Binder design notes: a minibinder against the Lcl C-terminal domain

The target is an Lcl C-terminal domain-containing protein from Campylobacterales, and the binder is an 85-residue minibinder.

Target sequence: MKLLVFLLIASSLFASSFERNHRLNVVVDKKNHLMWQDDISVIKVKKTHEQVPIYCQNLRHAGFSNWRVPNIEEYKLIVDKKNELNYINRAFKYNVPDGYWANKAHWRTLWYYADYMHFISGTAYFDSRHKKKYIRCVRDIK

Starting binder sequence: SLSREELKKILKESVGKARELYNKYGKKAAKEIRELLKQMEAILVQIGSLHAKAVARWVKRKLDEGDDGDLNEILNVVEDYIKDN

Here is the predicted structure of the unmutated complex.
Amino acid sequence: MKLLVFLLIASSLFASSFERNHRLNVVVDKKNHLMWQDDISVIKVKKTHEQVPIYCQNLRHAGFSNWRVPNIEEYKLIVDKKNELNYINRAFKYNVPDGYWANKAHWRTLWYYADYMHFISGTAYFDSRHKKKYIRCVRDIK
Amino acid sequence: SLSREELKKILKESVGKARELYNKYGKKAAKEIRELLKQMEAILVQIGSLHAKAVARWVKRKLDEGDDGDLNEILNVVEDYIKDN
């Protein structure tokens, strides 16, 4: 009986793929080989879709320089509608539950629209590329 | 007072009217769409769940910003709230 309770607690701790480094202000997803930006810039910076690739490319954070714009499927990894305060995985410290630019622009709209993730709905939409939205950069790790 | 189910029904009807106006007139119907969105925000507050309140706060912030370019985004989020809840 008591050993079973201990195993359930231990298995719960091992289920998380996300681990925050509080010193570096990043969240590491070892399962998916991703590192996410998680500093105050995430809740203060809004950019047009044209500006976000340059923003992530120029980002120097946590001693790294290979930051990029996430795709929608990567954002889906971190959306958590069960966290009704912030709508993001509980390892993250910084999130405005609003729309965040993803990398894809739509050529069939003559590049007028691009994809974004809205954290409240957990649903991808598209919008005019000259609109300013939030951006959370990500990088590939081994 | 109205039940949560009755509030959700009114919310669905209101977003439907706003979507029809947007599809037909776009930003030309912004005044009428904004009035419906104010009503939807109030309904979401009355529903009172944490998620409904989060949507309501976000809708109010977007309305206060006054950008008619945001109307479609607001409708998308409210429509998905109704679909998922």

Structures and changes in binding alike were computed, judged by a prediction model's view of the interface and not by any laboratory measurement.

1. The first variant was E73D/D80N, two mutations on the binder's fourth helix. In the starting design, E73 formed a salt bridge with target K133 and packed against target Y116, although target D98 and D127 put like charge nearby. D80 hydrogen-bonded to target T123 and Y125. The variant came out far behind in the prediction, so the starting design remained the working design. The model gave no reliable placement from which to read new contacts. One plausible reason is that aspartate, being shorter than glutamate, was less able to reach K133, while asparagine gave up the charge at 80.

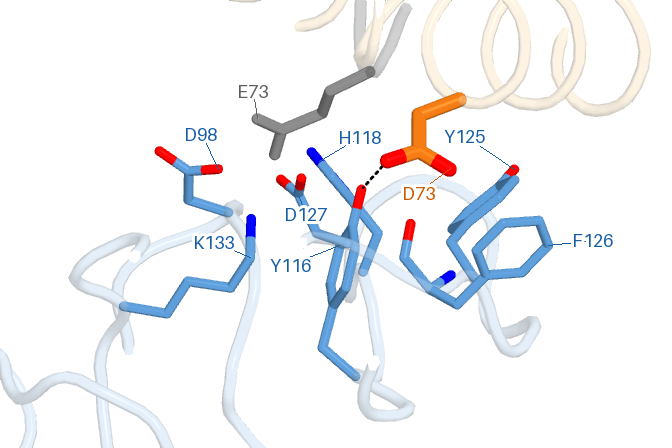
Close-up of E73D, with the old side chain gray, the new one orange and target residues blue, among them D98, Y116, D127 and K133. Each close-up shows one of several predicted models, with close polar atoms joined by dashes; the text follows the consensus of the predictions, so the two can differ.

2. Next came L50V/H51F, on the third helix. L50 packed on target E84, while H51 hydrogen-bonded to target Y87 and also lay against I120. This pair was predicted to diminish binding by a wide margin and was not carried forward. No dependable interface was left to examine. Phenylalanine keeps an aromatic ring but cannot hydrogen-bond through its side chain, so the lost polar contact with Y87 may have mattered; valine's smaller side chain may also have contributed.

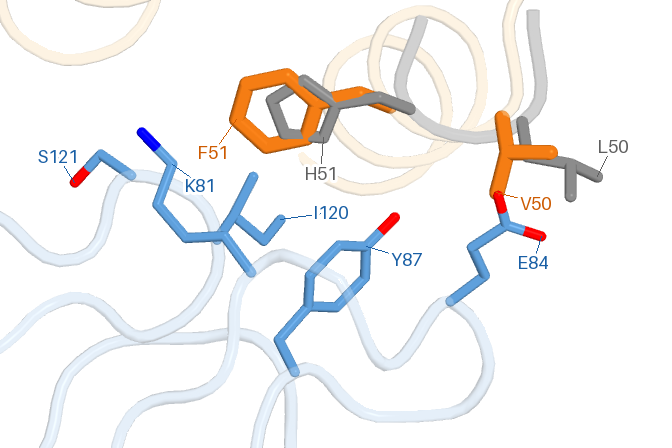
Close-up of L50V and H51F, with target residues including E84, Y87 and I120.

3. Variant three, D70E/V77A, returned to helix 4. D70 made a salt bridge with target K131, and V77 packed on target H118. The working design stayed well ahead in the prediction and was kept. The binding pose was too uncertain to show what replaced those contacts. Glutamate retains the negative charge, so loss of charge cannot be the explanation at 70; alanine, though, offers less surface to cover H118, which is a possible part of the answer.

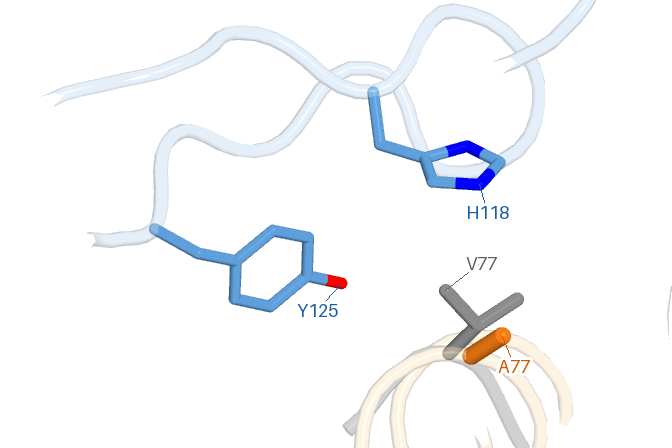
Close-up of V77A, the variant laid onto the earlier design's pose, with target H118 and Y125.

4. E73Y/N76S changed two neighbors on helix 4. E73 was the partner of target K133, and N76 packed on target Y125. Binding was predicted to drop sharply, and the variant was set aside. Its computed pose was not trustworthy enough for a contact list. Tyrosine is aromatic but carries no negative charge, so it could not replace the salt bridge to K133. Serine is also smaller than asparagine, and the pairing leaves the two effects unseparated.

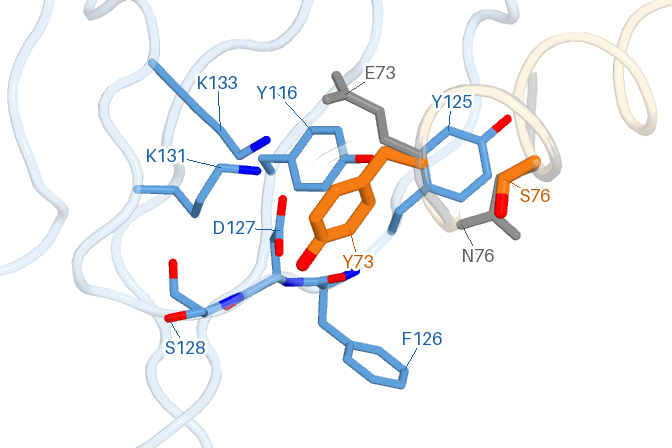
Close-up of E73Y and N76S, the variant laid onto the earlier design's pose, with target residues including Y116, Y125 and K133.

5. E73Y/N76F repeated the change at 73 but put a large aromatic residue at 76, where asparagine had packed on target Y125. This too fell far behind the working design, which went forward unchanged. Once more the model did not settle on an interface. Small serine and bulky phenylalanine had now both accompanied a large predicted loss at 76, but E73Y was present each time, and the missing charge opposite K133 could account for either result.

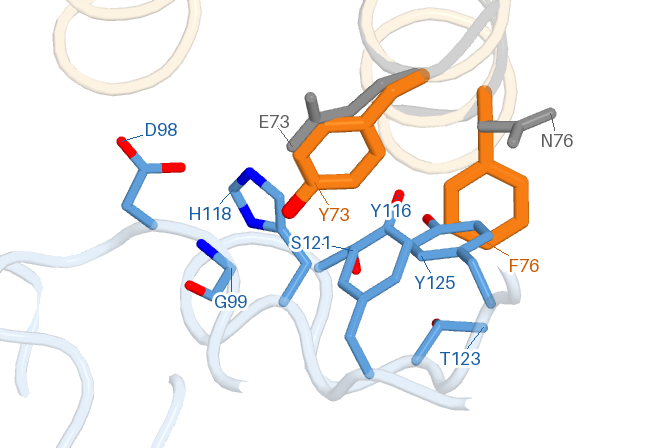
Close-up of E73Y and N76F, the variant laid onto the earlier design's pose, with target residues including D98, Y116 and Y125.

6. A54E/D80E placed a glutamate on each of the two contacting helices. A54 was a small residue packed on target Y87, and D80 was the hydrogen-bonding partner of target T123 and Y125. The prediction put the variant far behind, and neither mutation was kept. There was no convincing pose to inspect. Glutamate is much larger than alanine, so crowding near Y87 is one possibility; at 80 the charge was preserved, but on a longer side chain.

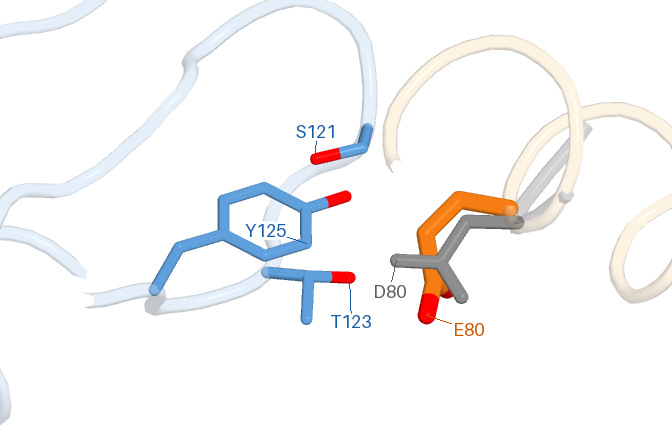
Close-up of D80E, the variant laid onto the earlier design's pose, with target S121, T123 and Y125.

7. R61L/D70Y removed a charge from each helix. R61 formed a salt bridge with target D98, and D70 formed one with target K131. The variant came out behind, by a clear margin though not among the largest, and the working design was retained. The new contacts could not be read with confidence. Neither leucine nor tyrosine normally carries a charge that could restore these salt bridges, which offers a simple, if unproven, reason.

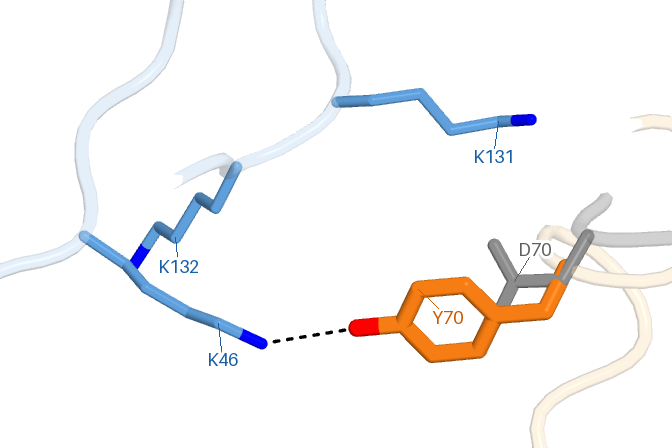
Close-up of D70Y, with target K46, K131 and K132.

8. E73I/D80L exchanged two acids on helix 4 for greasy residues. The first had faced target K133 and Y116, the second T123 and Y125. A large loss of binding was predicted, and the variant was dropped. The model offered no firm picture of the altered interface. Isoleucine and leucine can pack, but they can neither pair with a lysine nor hydrogen-bond through their side chains, so the polar surroundings were probably poorly served.

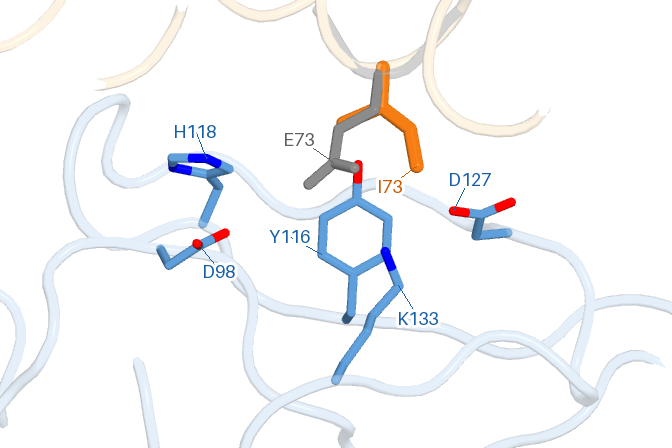
Close-up of E73I, the variant laid onto the earlier design's pose, with target residues including Y116, H118 and K133.

9. D70F/D80V again replaced two helix 4 acids, this time the partner of target K131 and the partner of target T123 and Y125. It was predicted to bind far more weakly than the working design, which stayed in place. Where the new side chains would sit remained unclear. As with the previous variant, hydrophobic groups could not supply the lost charge and hydrogen bonds, though the pair does not show which position cost more.

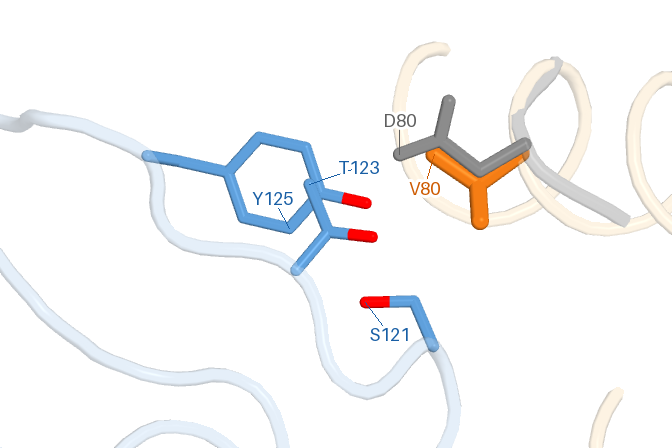
Close-up of D80V, the variant laid onto the earlier design's pose, with target S121, T123 and Y125.

10. H51L/V77P touched both helices. H51 hydrogen-bonded to target Y87, and V77 packed on target H118. The result was another large predicted setback, and the working design did not change. No stable arrangement emerged at the interface. Leucine cannot make the hydrogen bond to Y87, while proline tends to disrupt a helix; either effect, or both, could be responsible.

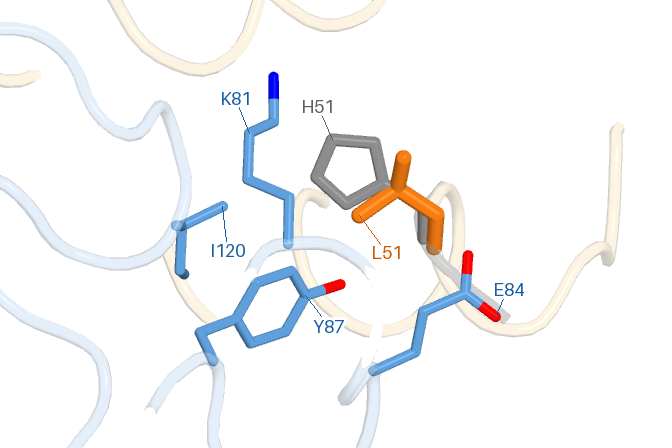
Close-up of H51L, the variant laid onto the earlier design's pose, with target residues including E84, Y87 and I120.

11. I10L/W58D paired a mutation on helix 1, where I10 had no steady contact with the target, with one in the middle of helix 3. There W58 hydrogen-bonded to target D98 and packed on D98, H118 and I120. The variant finished far behind in the prediction and was not adopted. Its interface could not be resolved with confidence. Aspartate is small, lacks an aromatic ring and would bring negative charge near D98, making W58D the likelier source of trouble.

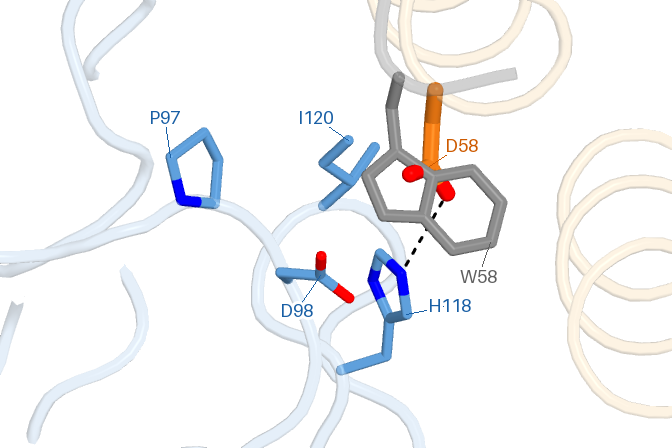
Close-up of W58D, with target P97, D98, H118 and I120.

12. D67N/N76S joined a loop position to one on helix 4. D67 made only slight contact with target K131, whereas N76 packed on target Y125. Predicted binding fell heavily, so both residues were left as they were. The pose was again too doubtful for comparison. Serine's smaller size may have weakened packing on Y125, this time without any change at 73, but D67N also removed a negative charge near K131.

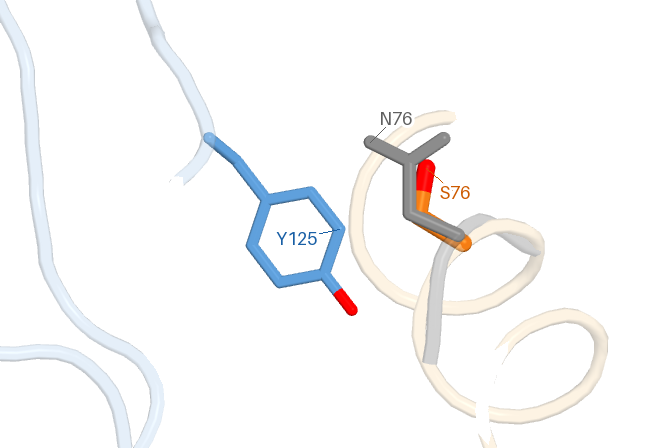
Close-up of N76S, the variant laid onto the earlier design's pose, with target Y125.

13. W58Y/E73Y put tyrosine at two contact positions. W58 covered target H118 and I120 and hydrogen-bonded to D98; E73 paired with target K133. The variant was predicted to be much the weaker binder, and the working design was carried on. No reliable contacts could be assigned. W58Y preserved an aromatic ring, whereas E73Y again removed the charge facing K133, so the second mutation is the more suspect, though not proven at fault.

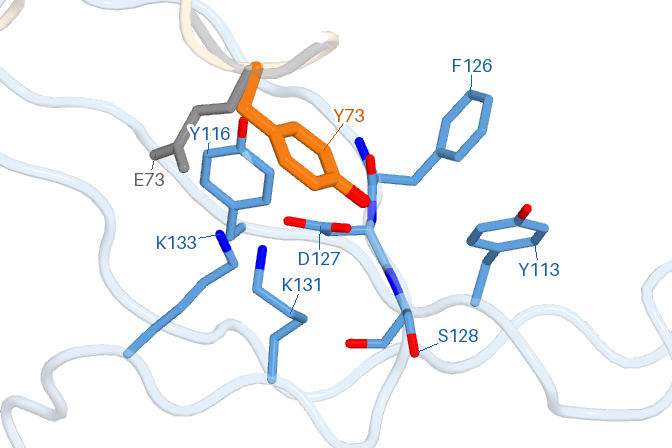
Close-up of E73Y, the variant laid onto the earlier design's pose, with target residues including Y116, D127 and K133.

14. L50V/D84E was a conservative pair. L50 packed on target E84, and D84, near the end of helix 4, made a salt bridge with target K81. The variant came out behind by a plain margin and was not kept. Here the pose was readable: V50 still packed on E84, and E84 of the binder still paired with K81. Binder E73 even gained a hydrogen bond to target Y116, and V77 gained packing on Y125. The contacts do not explain the decline.

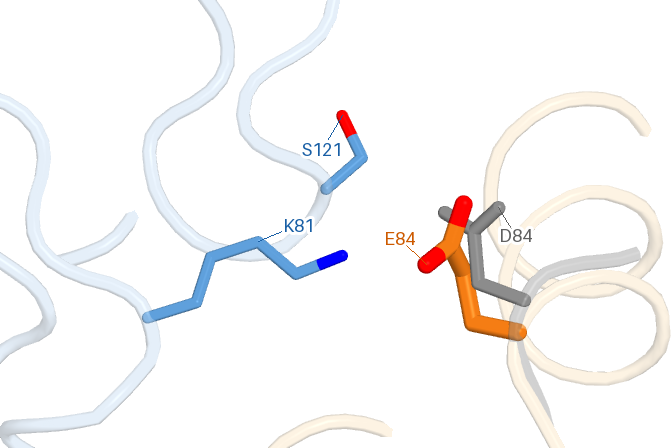
Close-up of D84E, with target K81 and S121.

15. L37A/N85H changed two positions away from the interface: L37 on helix 2 and N85 at the chain's end, neither with a steady target contact. The variant came out ahead, and both mutations entered the working design. A37 and H85 did not touch the target steadily either. The contacts therefore give no reason for the gain, and the pair does not reveal which mutation mattered.

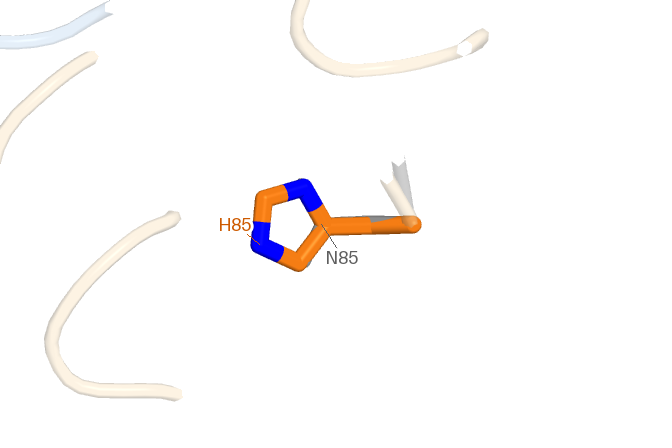
Close-up of N85H, with no target residue close enough to be drawn.

16. H51R/W58Y was built on that new working design. H51 had hydrogen-bonded to target Y87, and W58 had hydrogen-bonded to D98 while packing on H118 and I120. The pair was predicted to boost binding, and it was carried forward. R51 kept the hydrogen bond to Y87 and added others to the backbone of E84 and I120. Y58 gave up D98 but hydrogen-bonded to H118 and still packed on I120. Binder R61 also gained a hydrogen bond to the backbone of P97. Arginine's longer, polar side chain probably helped, though the share of each mutation is unknown.

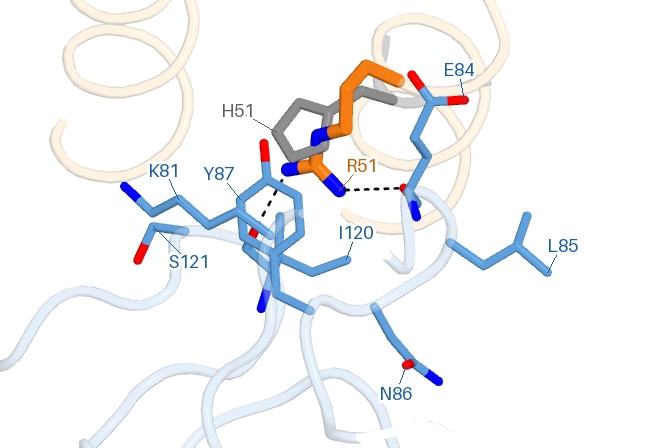
Close-up of H51R, with target residues including E84, Y87 and I120.

17. Y58N/D70W started from the design carrying R51 and Y58. Y58 was in contact with target H118 and I120, and D70 held its salt bridge with target K131. The variant landed far behind, leaving the working design intact. N58 hydrogen-bonded to the backbone of P97 but lost the contacts with H118 and I120, while W70 found no steady partner. R51 also lost its hydrogen bonds to Y87 and the E84 backbone. Losing an aromatic ring at 58 and a negative charge at 70 offers a reasonable joint explanation.

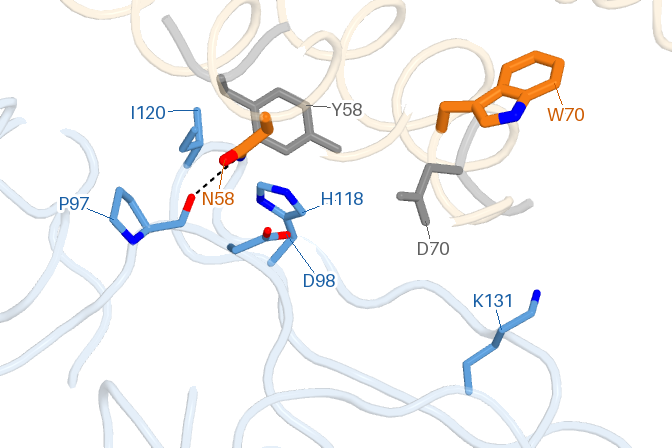
Close-up of Y58N and D70W, with target residues including D98, H118, I120 and K131.

The overall best was the design from variant 16, which carries L37A, N85H, H51R and W58Y and was predicted to bind far better than the start.

Final binder sequence: SLSREELKKILKESVGKARELYNKYGKKAAKEIRELAKQMEAILVQIGSLRAKAVARYVKRKLDEGDDGDLNEILNVVEDYIKDH

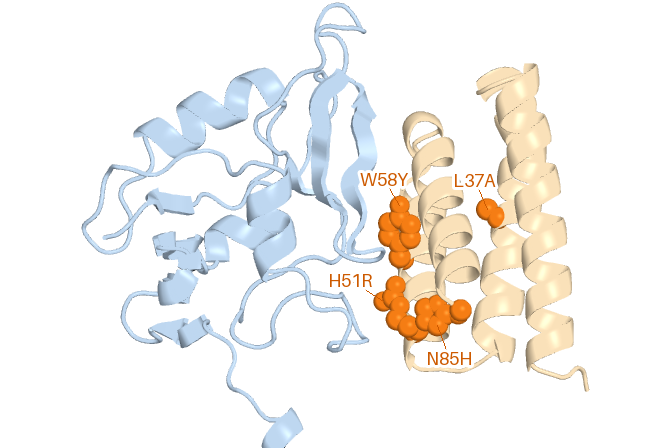
The whole final complex, with the target pale blue, the binder pale orange and the side chains that differ from the start shown as orange spheres.

What this target wants from a binder

The predictions favor two helices that meet a mixed polar and aromatic surface. On helix 3, position 51 suits a polar side chain able to hydrogen-bond to Y87, and arginine, which also reached the backbone of E84 and I120, was part of a gain; phenylalanine and leucine appeared only in losing pairs. Position 58 favors an aromatic residue that can also hydrogen-bond, to cover H118 and I120. Tryptophan and tyrosine both served in working designs, while aspartate and asparagine accompanied large losses. R61 is worth keeping opposite D98.

On helix 4, the predictions favor acids: D70 facing K131, E73 facing K133, and D80 beside T123 and Y125. Charge alone may not suffice, since D70E, E73D and D80E also sat in losing pairs. N76 and V77 are best left to pack around Y125 and H118. Avoid greasy replacements for the acids, bulk at A54 and proline within the helix. Most mutations were tested in pairs, so these are cautious preferences, and the gain from L37A/N85H is a reminder that contacts do not account for everything.